# Side chains at the interface of a NemR minibinder

The target is the HTH-type transcriptional repressor NemR from Alphaproteobacteria.

Target sequence: MAPATTTETKAVLLREAEVLIRRRGYSGFSYADLSDTVGIRKASIHYHYPTKEMLVVAVLQTYRARYAKGLSSITNKHASALDRIEAYGRLYLTGVEQSLGCLCAALAAELETLPESLRSGTAEFFQEHISWLENIYTEGLATGEVRKTLKAKEAARMIVAALEGALLMERMVAGPQGFKLTLSALRKSLSPCV

Starting binder sequence: METRFEQLRRVVHELADRAADDDGLWFGVQFFVDMLDSDPGMTDHDVDLTARAVLFNMRNSMDPGTPLYKDIKAKLEEVLA

Backbone model:
């Protein structure tokens, strides 16, 4: 018998697979785990996604699209460069509060075993964020809103590295409170000199 | 008459709209908005799983004493009833 509606099942599969990867890594889950979490047969999962690579490519696509929507929302809601950078960090807060890391950081940790499609998509995720932040910082430099001794490209890379590092480290140390401290310190470090 | 899926979708959109000034909460809720908007006609099982996931997200992300939390929680419990 065919599975229920393919559209509804796919969305739930992608959501639950994303959570499993963010908790356990790429290698750390199986279709059996996903089957148990979703409450459907493994055969139904294989019908939608014949391989783990195909499933995780789809997960990565939805994750990237969701973050692209988040970045766009920040641009529309905030005018200040520092407010936009802080809002960028806040995009991660719900995940941190649930002890979830970044999907792309989890994939990057397994670089040597990742299929090329996932390596490329993961790299594109980080480059999209770096480019967006570089534009934000460039505008802040033009308005005098941010520290002038940092070049925009350097600041963008530092912001991504600091927040990704905090996402990874703080799961082991102070959780959401540690992440918030890192975000606050980051904002202070980017503010103009007194 | 509204289906359980339509009810869930409406409640999650209400949460997103009322959370618009909180970037982190709004973004966390977009996880569910995207699911519900892309998959019209979820099964009752998927509706139950999703409603419970939204409640879990709220419990970890919101102050339970706020009117927003109380209003949305009650509506999600109606979906699950």
């Amino acid at each position: 018998m065919a599975p229920a509606t393919t559209t509804e099942t796919k969305a739930v599969l992608l959501r639950e697979a994303e959570v499993l990867i963010r908790r356990r890594g790429y290698s750390g889950f199986s279709y059996a785990d996903l089957s148990d979490t979703v409450g459907i047969r493994k055969a139904s999962i294989h019908y939608h996604y014949p391989t783990k690579e195909m499933l995780v490519v789809a997960v990565l696509q939805t994750y990237r699209a969701r973050y692209a929507k988040g970045l766009s929302s920040i641009t529309n809601k905030h005018a200040s460069a520092l407010d936009r950078i802080e809002a960028y960090g806040r995009l991660y807060l719900t995940g941190v509060e649930q002890s979830l890391g970044c999907l792309c950081a989890a994939l990057a940790a397994e670089l040597e075993t990742l299929p090329e499609s996932l390596r490329s998509g993961t790299a594109e995720f980080f480059q999209e964020h770096i480019s967006w932040l570089e534009n934000i910082y460039t505008e802040g430099l033009a308005t005098g809103e941010v520290r002038k001794t940092l070049k925009a490209k350097e600041a963008a890379r530092m912001i991504v590295a600091a927040l990704e590092g905090a996402l990874l480290m703080e799961r082991m140390v102070a959780g959401p409170q540690g992440f918030k401290l890192t975000l606050s310190a980051l904002r202070k470090s980017l503010s103009p000199c007194v | 008459m509204e289906t359980r899926f339509e009810q869930l979708r409406r409640v999650v959109h209400e949460l997103a709209d009322r959370a618009a000034d909180d970037d982190g909460l709004w973004f966390g809720v977009q996880f569910f908005v995207d699911m519900l908007d892309s998959d019209p006609g979820m099964t009752d099982h998927d509706v139950d799983l999703t409603a419970r996931a939204v409640l879990f997200n709220m419990r970890n992300s919101m102050d339970p004493g706020t009117p927003l939390y109380k209003d949305i929680k009650a509506k999600l419990e109606e979906v699950l009833a």

All structures and effects on binding described here are computed predictions, not laboratory measurements.

## Helices 2 and 3 and the loop between them

What happens when G24Y puts a tyrosine into the binder's helix 2? Predicted affinity decreases sharply from that of the starting design. The backbone of G24 hydrogen bonds to target T94, whereas the tyrosine design cannot be placed reliably on the target. Glycine has no side chain, and such a close approach may leave no room for a ring.

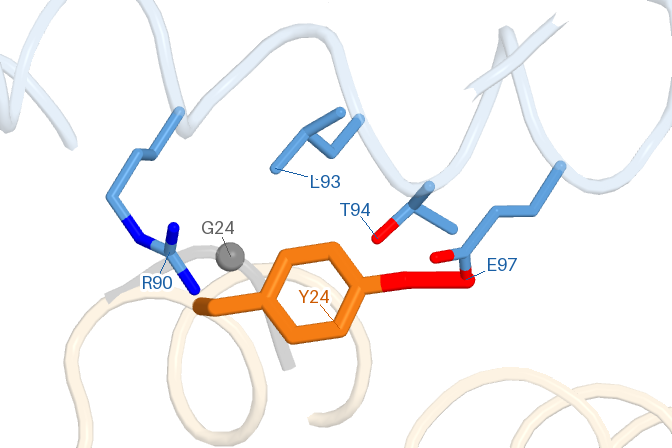
G24Y beside target R90, L93, T94 and E97, with the old side chain in gray, the new one in orange and the target's residues in blue. The close-ups each come from a single predicted structure, whose polar contacts are dashed; a bond that most other predictions lack is treated as absent in the text.

How does a charge reversal in the binder's loop, D39R, fare? It brings a large decrease in predicted affinity. D39 rests against target T7, E8 and A11, and with arginine no dependable complex emerges. A positive charge might seem a natural partner for target E8, but arginine is also long, and its size may be the obstacle.

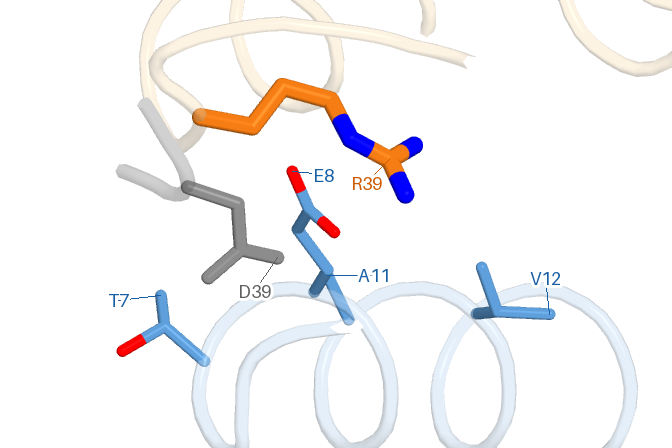
D39R with target T7, E8, A11 and V12.

What does S61T do in helix 3? Predicted affinity decreases steeply. Binder S61 hydrogen bonds to target E97, and although threonine keeps the hydroxyl, the binding mode becomes uncertain. Its extra methyl group, branching close to the backbone, may fit poorly here.

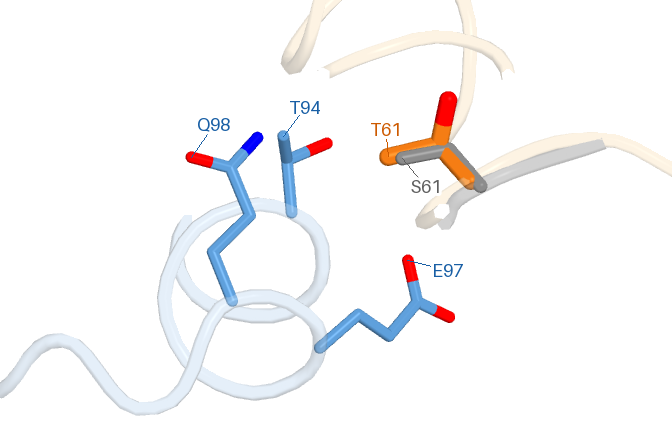
S61T, laid onto the earlier design's pose, near target T94, E97 and Q98.

And if the same serine becomes asparagine, S61N? Here too the decrease in predicted affinity is large, with no trustworthy arrangement to inspect. Both replacements can form hydrogen bonds, so the starting design's link to target E97 probably depends on serine's small size and geometry.

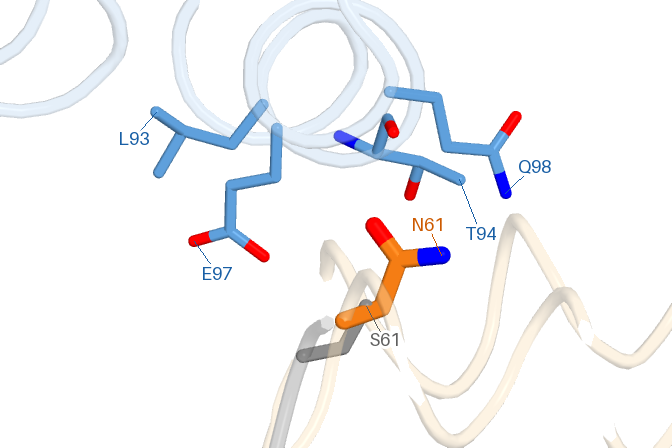
S61N with target L93, T94, E97 and Q98.

Back in the loop, what comes of M42N? Predicted affinity decreases. Binder M42 lies against target E8 and also hydrogen bonds to it through the backbone, while the placement of the new design is unresolved. Shorter, polar asparagine may fail to supply the packing that steadies this loop.

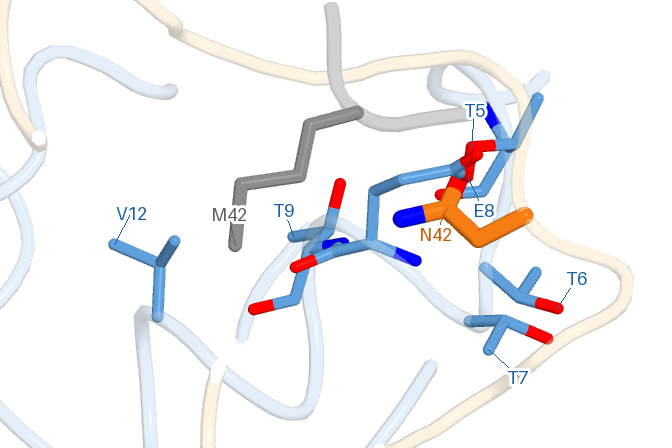
M42N, laid onto the earlier design's pose, near target T7, E8, T9 and V12.

How does helix 2 take a larger hydrophobic residue, M35W? The result is a large decrease in predicted affinity. Binder M35 fits against target A11 and R15, and rigid tryptophan may be unable to follow the same contour, though its complex is too uncertain to show this. The starting sequence remains the best design so far.

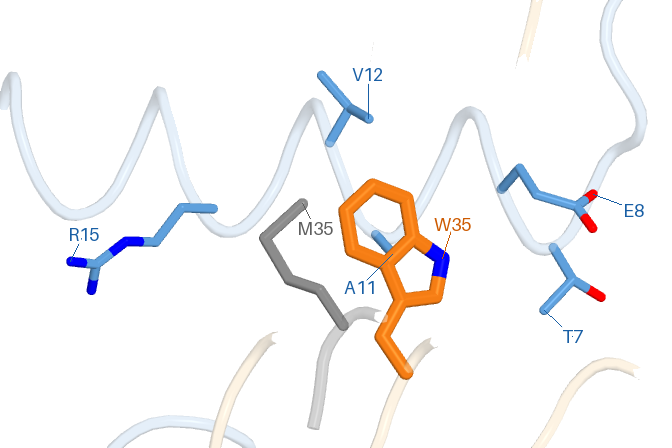
M35W among target T7, E8, A11, V12 and R15.

## The middle of helix 2 and the surrounding interface

What if F31M exchanges a ring for a flexible chain, one turn earlier in that helix? Predicted affinity increases greatly, making this the best design so far. Binder F31 touches target R15, E18, V19 and R66, whereas M31 touches only the arginines. A longer list of neighbors evidently need not mean a better fit. Methionine may settle along the aliphatic stems of those arginines with less crowding than the ring.

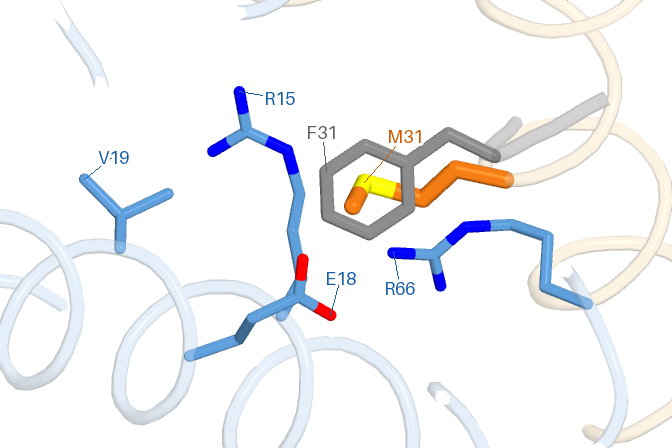
F31M with target R15, E18, V19 and R66.

With M31 in place, what follows from D39V+F56R, in the loop and helix 3? There is an increase in predicted affinity, and both substitutions are carried forward. Binder D39, which at this stage touches target A11 and hydrogen bonds to its backbone, gives way to a valine lying against target T7 and E8. Binder F56 leans on target Q98, which R56 only grazes.

Elsewhere, binder F27, Q30 and M31 gain contact with target T94, R66 and E18, respectively. Binder L49 loses target V38, and binder N60 and S61 lose target E97. Compact valine may suit the loop in a way arginine does not, but the substitutions arrive together, so neither can take the credit alone.

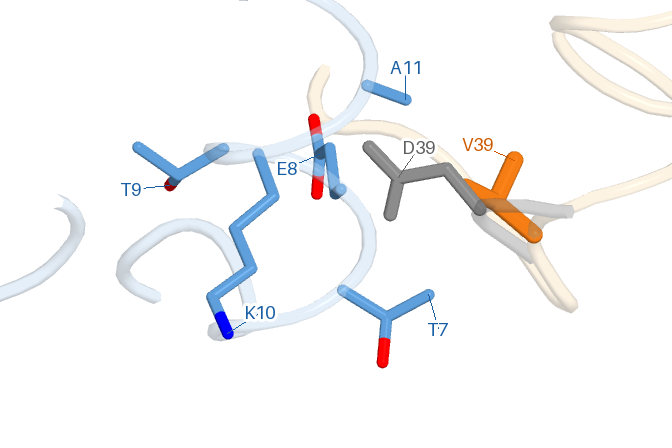
D39V beside target T7, E8, T9, K10 and A11.

Where does A20V+D46L, in helices 1 and 3, take the design? Predicted affinity is essentially unchanged, and the pair is not kept. Binder position 20 hydrogen bonds to target K77 through its backbone, which valine does just as alanine does. Binder L46 touches target E8 and V12 as D46 does, without placing a negative charge beside the glutamate. That relief may be offset by the loss of a hydrogen bond from binder T43 to target E8.

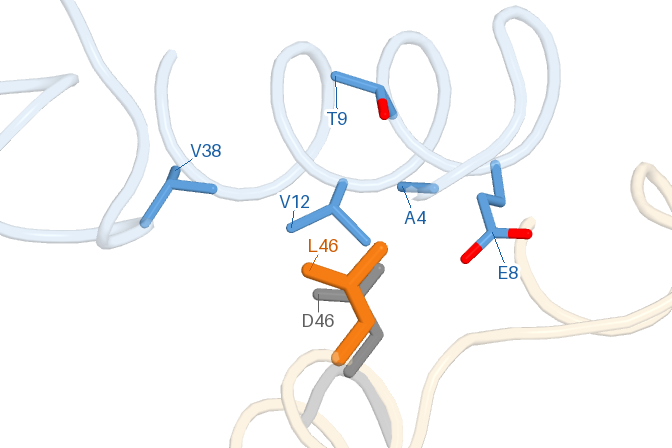
D46L with target A4, E8, T9, V12 and V38.

## Helix 1 and the face of helix 2

What about A20D+D34A, which adds a negative charge to helix 1 and removes one from helix 2? Predicted affinity decreases markedly. Beforehand, binder A20 has its backbone bond to target K77, and binder D34 forms a salt bridge with target K69; afterward, the binder has no well-defined position. Losing the salt bridge is a plausible cause, although the new aspartate could also contribute.

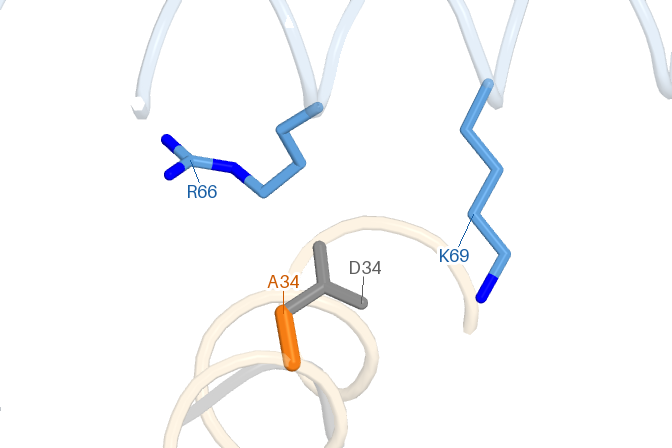
D34A near target R66 and K69.

How does the design respond to D23V, near the start of helix 2? Its predicted affinity decreases by a wide margin. Binder D23 hydrogen bonds to target H78 and sits against both that histidine and target A87. Valine cannot make this bond and instead meets target A87 and R90. Binder W26 gains target G70, but farther away binder T43 loses target A4 and E8, and binder D46 also loses that glutamate. The aspartate may therefore help orient the whole binder.

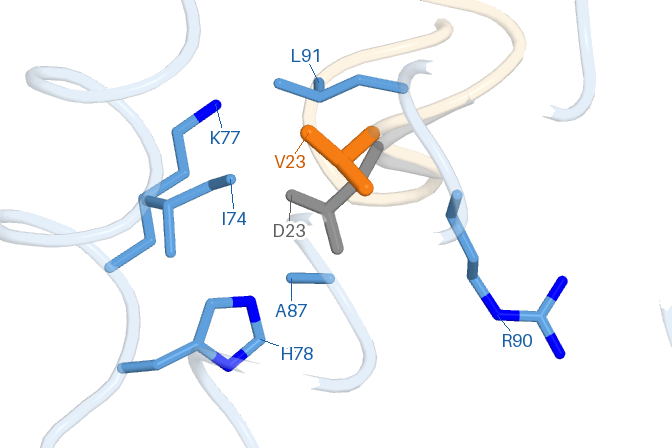
D23V among target K77, H78, A87 and R90.

Does M31I, which brings a branched side chain to the middle of helix 2, make a difference? Predicted affinity holds about level, so methionine stays. Isoleucine keeps the contacts with target R15 and R66 and gives up the one with target E18. Taken with the phenylalanine result, this suggests that a medium-sized, nonaromatic hydrophobic residue suits the site, and that touching the glutamate matters little.

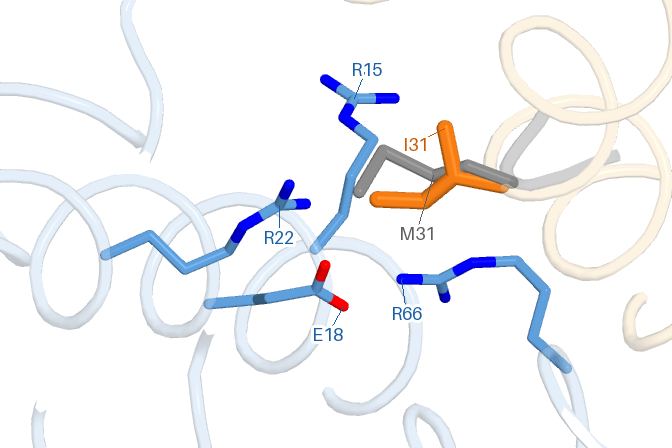
M31I with target R15, E18, R22 and R66.

## Along helix 3 and across to helix 2

What does S61N do in the binder that now carries M31, V39 and R56? Predicted affinity decreases, though less severely than in the starting design. Here binder S61 only brushes target E97 and Q98, and N61 makes similarly faint contact with target L93, T94 and G95. Nearby, binder N57 and N60 lose their hydrogen bonds to target Q98, so the cost may come from displacing these neighbors.

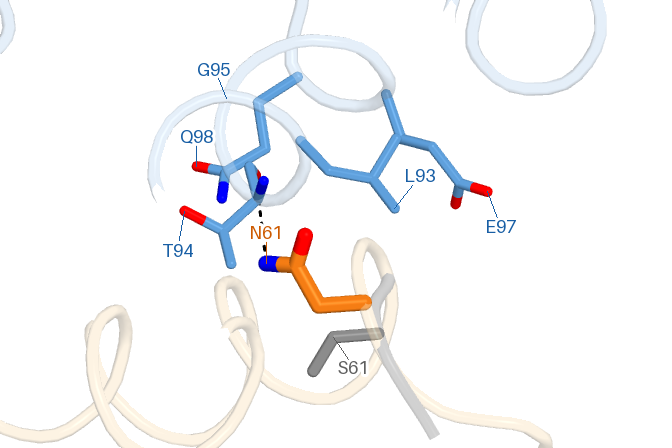
S61N near target L93, T94, G95, E97 and Q98.

What happens with an aromatic ring early in helix 3, through D46F? Predicted affinity increases, and this becomes the best design so far. Binder D46 touches target E8 and V12, with its charge close to the like charge of the glutamate. Phenylalanine keeps those neighbors and extends to target A4, T9, V38 and I40. Leucine, tried alongside A20V, also removes the charge but brings no gain, so the benefit probably owes much to filling this largely nonpolar patch.

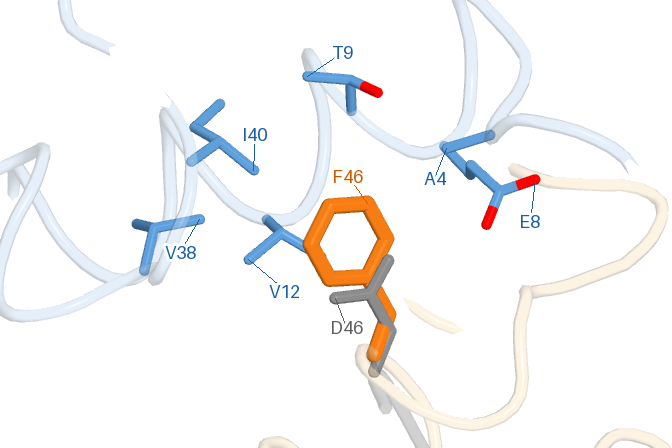
D46F among target A4, E8, T9, V12, V38 and I40.

How does D34W+F46Y, in helices 2 and 3, compare with that design? It decreases predicted affinity and is set aside. Binder W34 rests on target A65 and R66 but gives up the salt bridge to target K69. Binder Y46 keeps most of the phenylalanine's contacts, losing target V38 and adding a hydrogen bond to target T9. New hydrogen bonds also appear elsewhere, including from binder G24 to target T94 and from binder S61 to target E97. The lost salt bridge may outweigh them, but the effects of tryptophan and tyrosine cannot be separated.

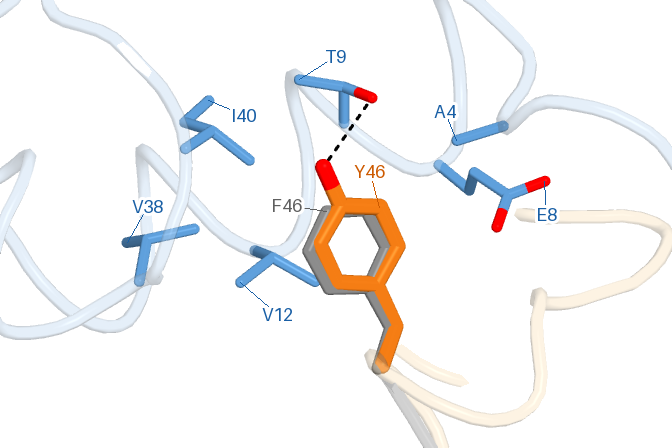
F46Y with target A4, E8, T9, V12, V38 and I40.

Suppose helix 2 gives up a ring and helix 3 gains one: what does F27D+L49W do? Predicted affinity decreases greatly. Binder F27 nestles among target R66, Y67, G70, L91 and T94. Aspartate trades that packing for salt bridges to target R22 and R66, close to the like charge of target E18. Binder L49 touches target V38, while W49 also reaches target V12, R15 and E16 and hydrogen bonds to the backbone of target T37.

Meanwhile, binder D23 loses its hold on target H78. The new interactions probably cannot replace a well-seated ring and that hydrogen bond, though the bulky tryptophan could itself be shifting the binder.

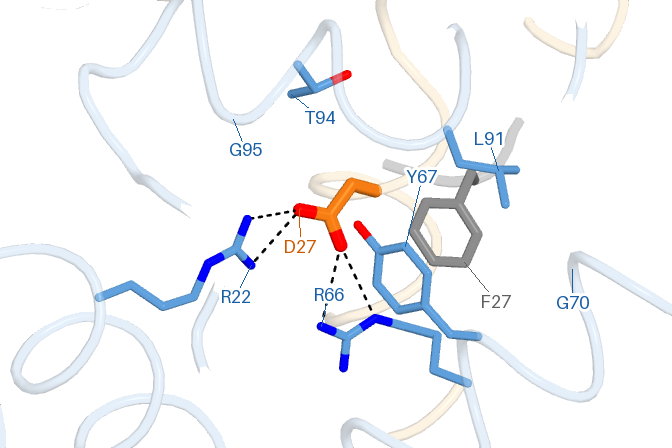
F27D among target R22, R66, Y67, G70, L91 and T94.

What is the effect of N57F, farther along helix 3? Predicted affinity stays about the same, and asparagine is retained. Both residues lie against target Q98 and make a backbone hydrogen bond to it. Phenylalanine adds contact with target T94, and binder S61 gains hydrogen bonds to target E97 and Q98. The contacts do not explain why these additions bring no benefit.

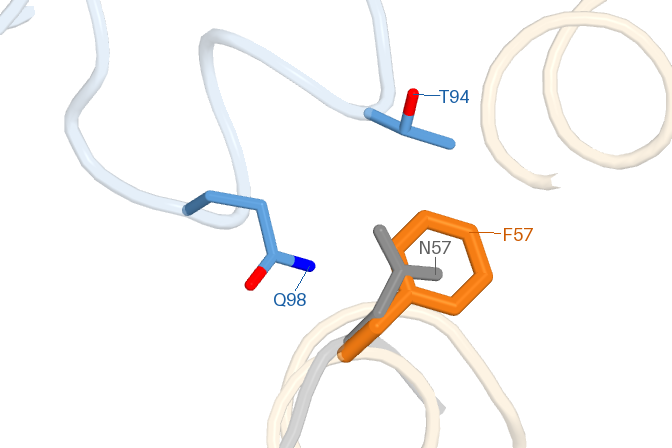
N57F beside target T94 and Q98.

## The whole interface

The best design overall carries F31M+D39V+D46F+F56R, with a large increase in predicted affinity over the start.

Final binder sequence: METRFEQLRRVVHELADRAADDDGLWFGVQMFVDMLDSVPGMTDHFVDLTARAVLRNMRNSMDPGTPLYKDIKAKLEEVLA

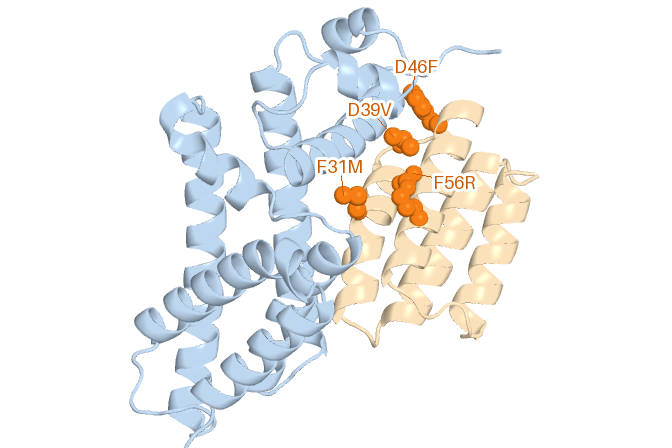
The whole final complex, with the target in pale blue, the binder in pale orange and the side chains that differ from the start as orange spheres.

So what does this target want from a binder? Along helix 2, the predictions favor hydrophobic side chains of well-matched size: F27 against target Y67, G70 and L91, methionine or isoleucine at 31 against target R15 and R66, and M35 against target A11, V12 and R15. Polar contacts flank them, with binder D23 bonding to target H78 and binder Q30 and D34 to target K69. The support for keeping F27 and D34 comes only from paired substitutions.

In helix 3, the predictions favor phenylalanine at 46, covering the patch around target V12, V38 and I40, and a small serine at 61, near the bonds from binder N57 and N60 to target Q98. Binder V39 and R56 are favored as a pair, while position 57 tolerates either asparagine or phenylalanine.

The models argue against bulky rings at binder positions 24, 31 and 35, valine at 23, arginine at 39, asparagine at 42, and threonine or asparagine at 61. They favor added bulk where a nonpolar patch has room for it, with the existing polar anchors left intact.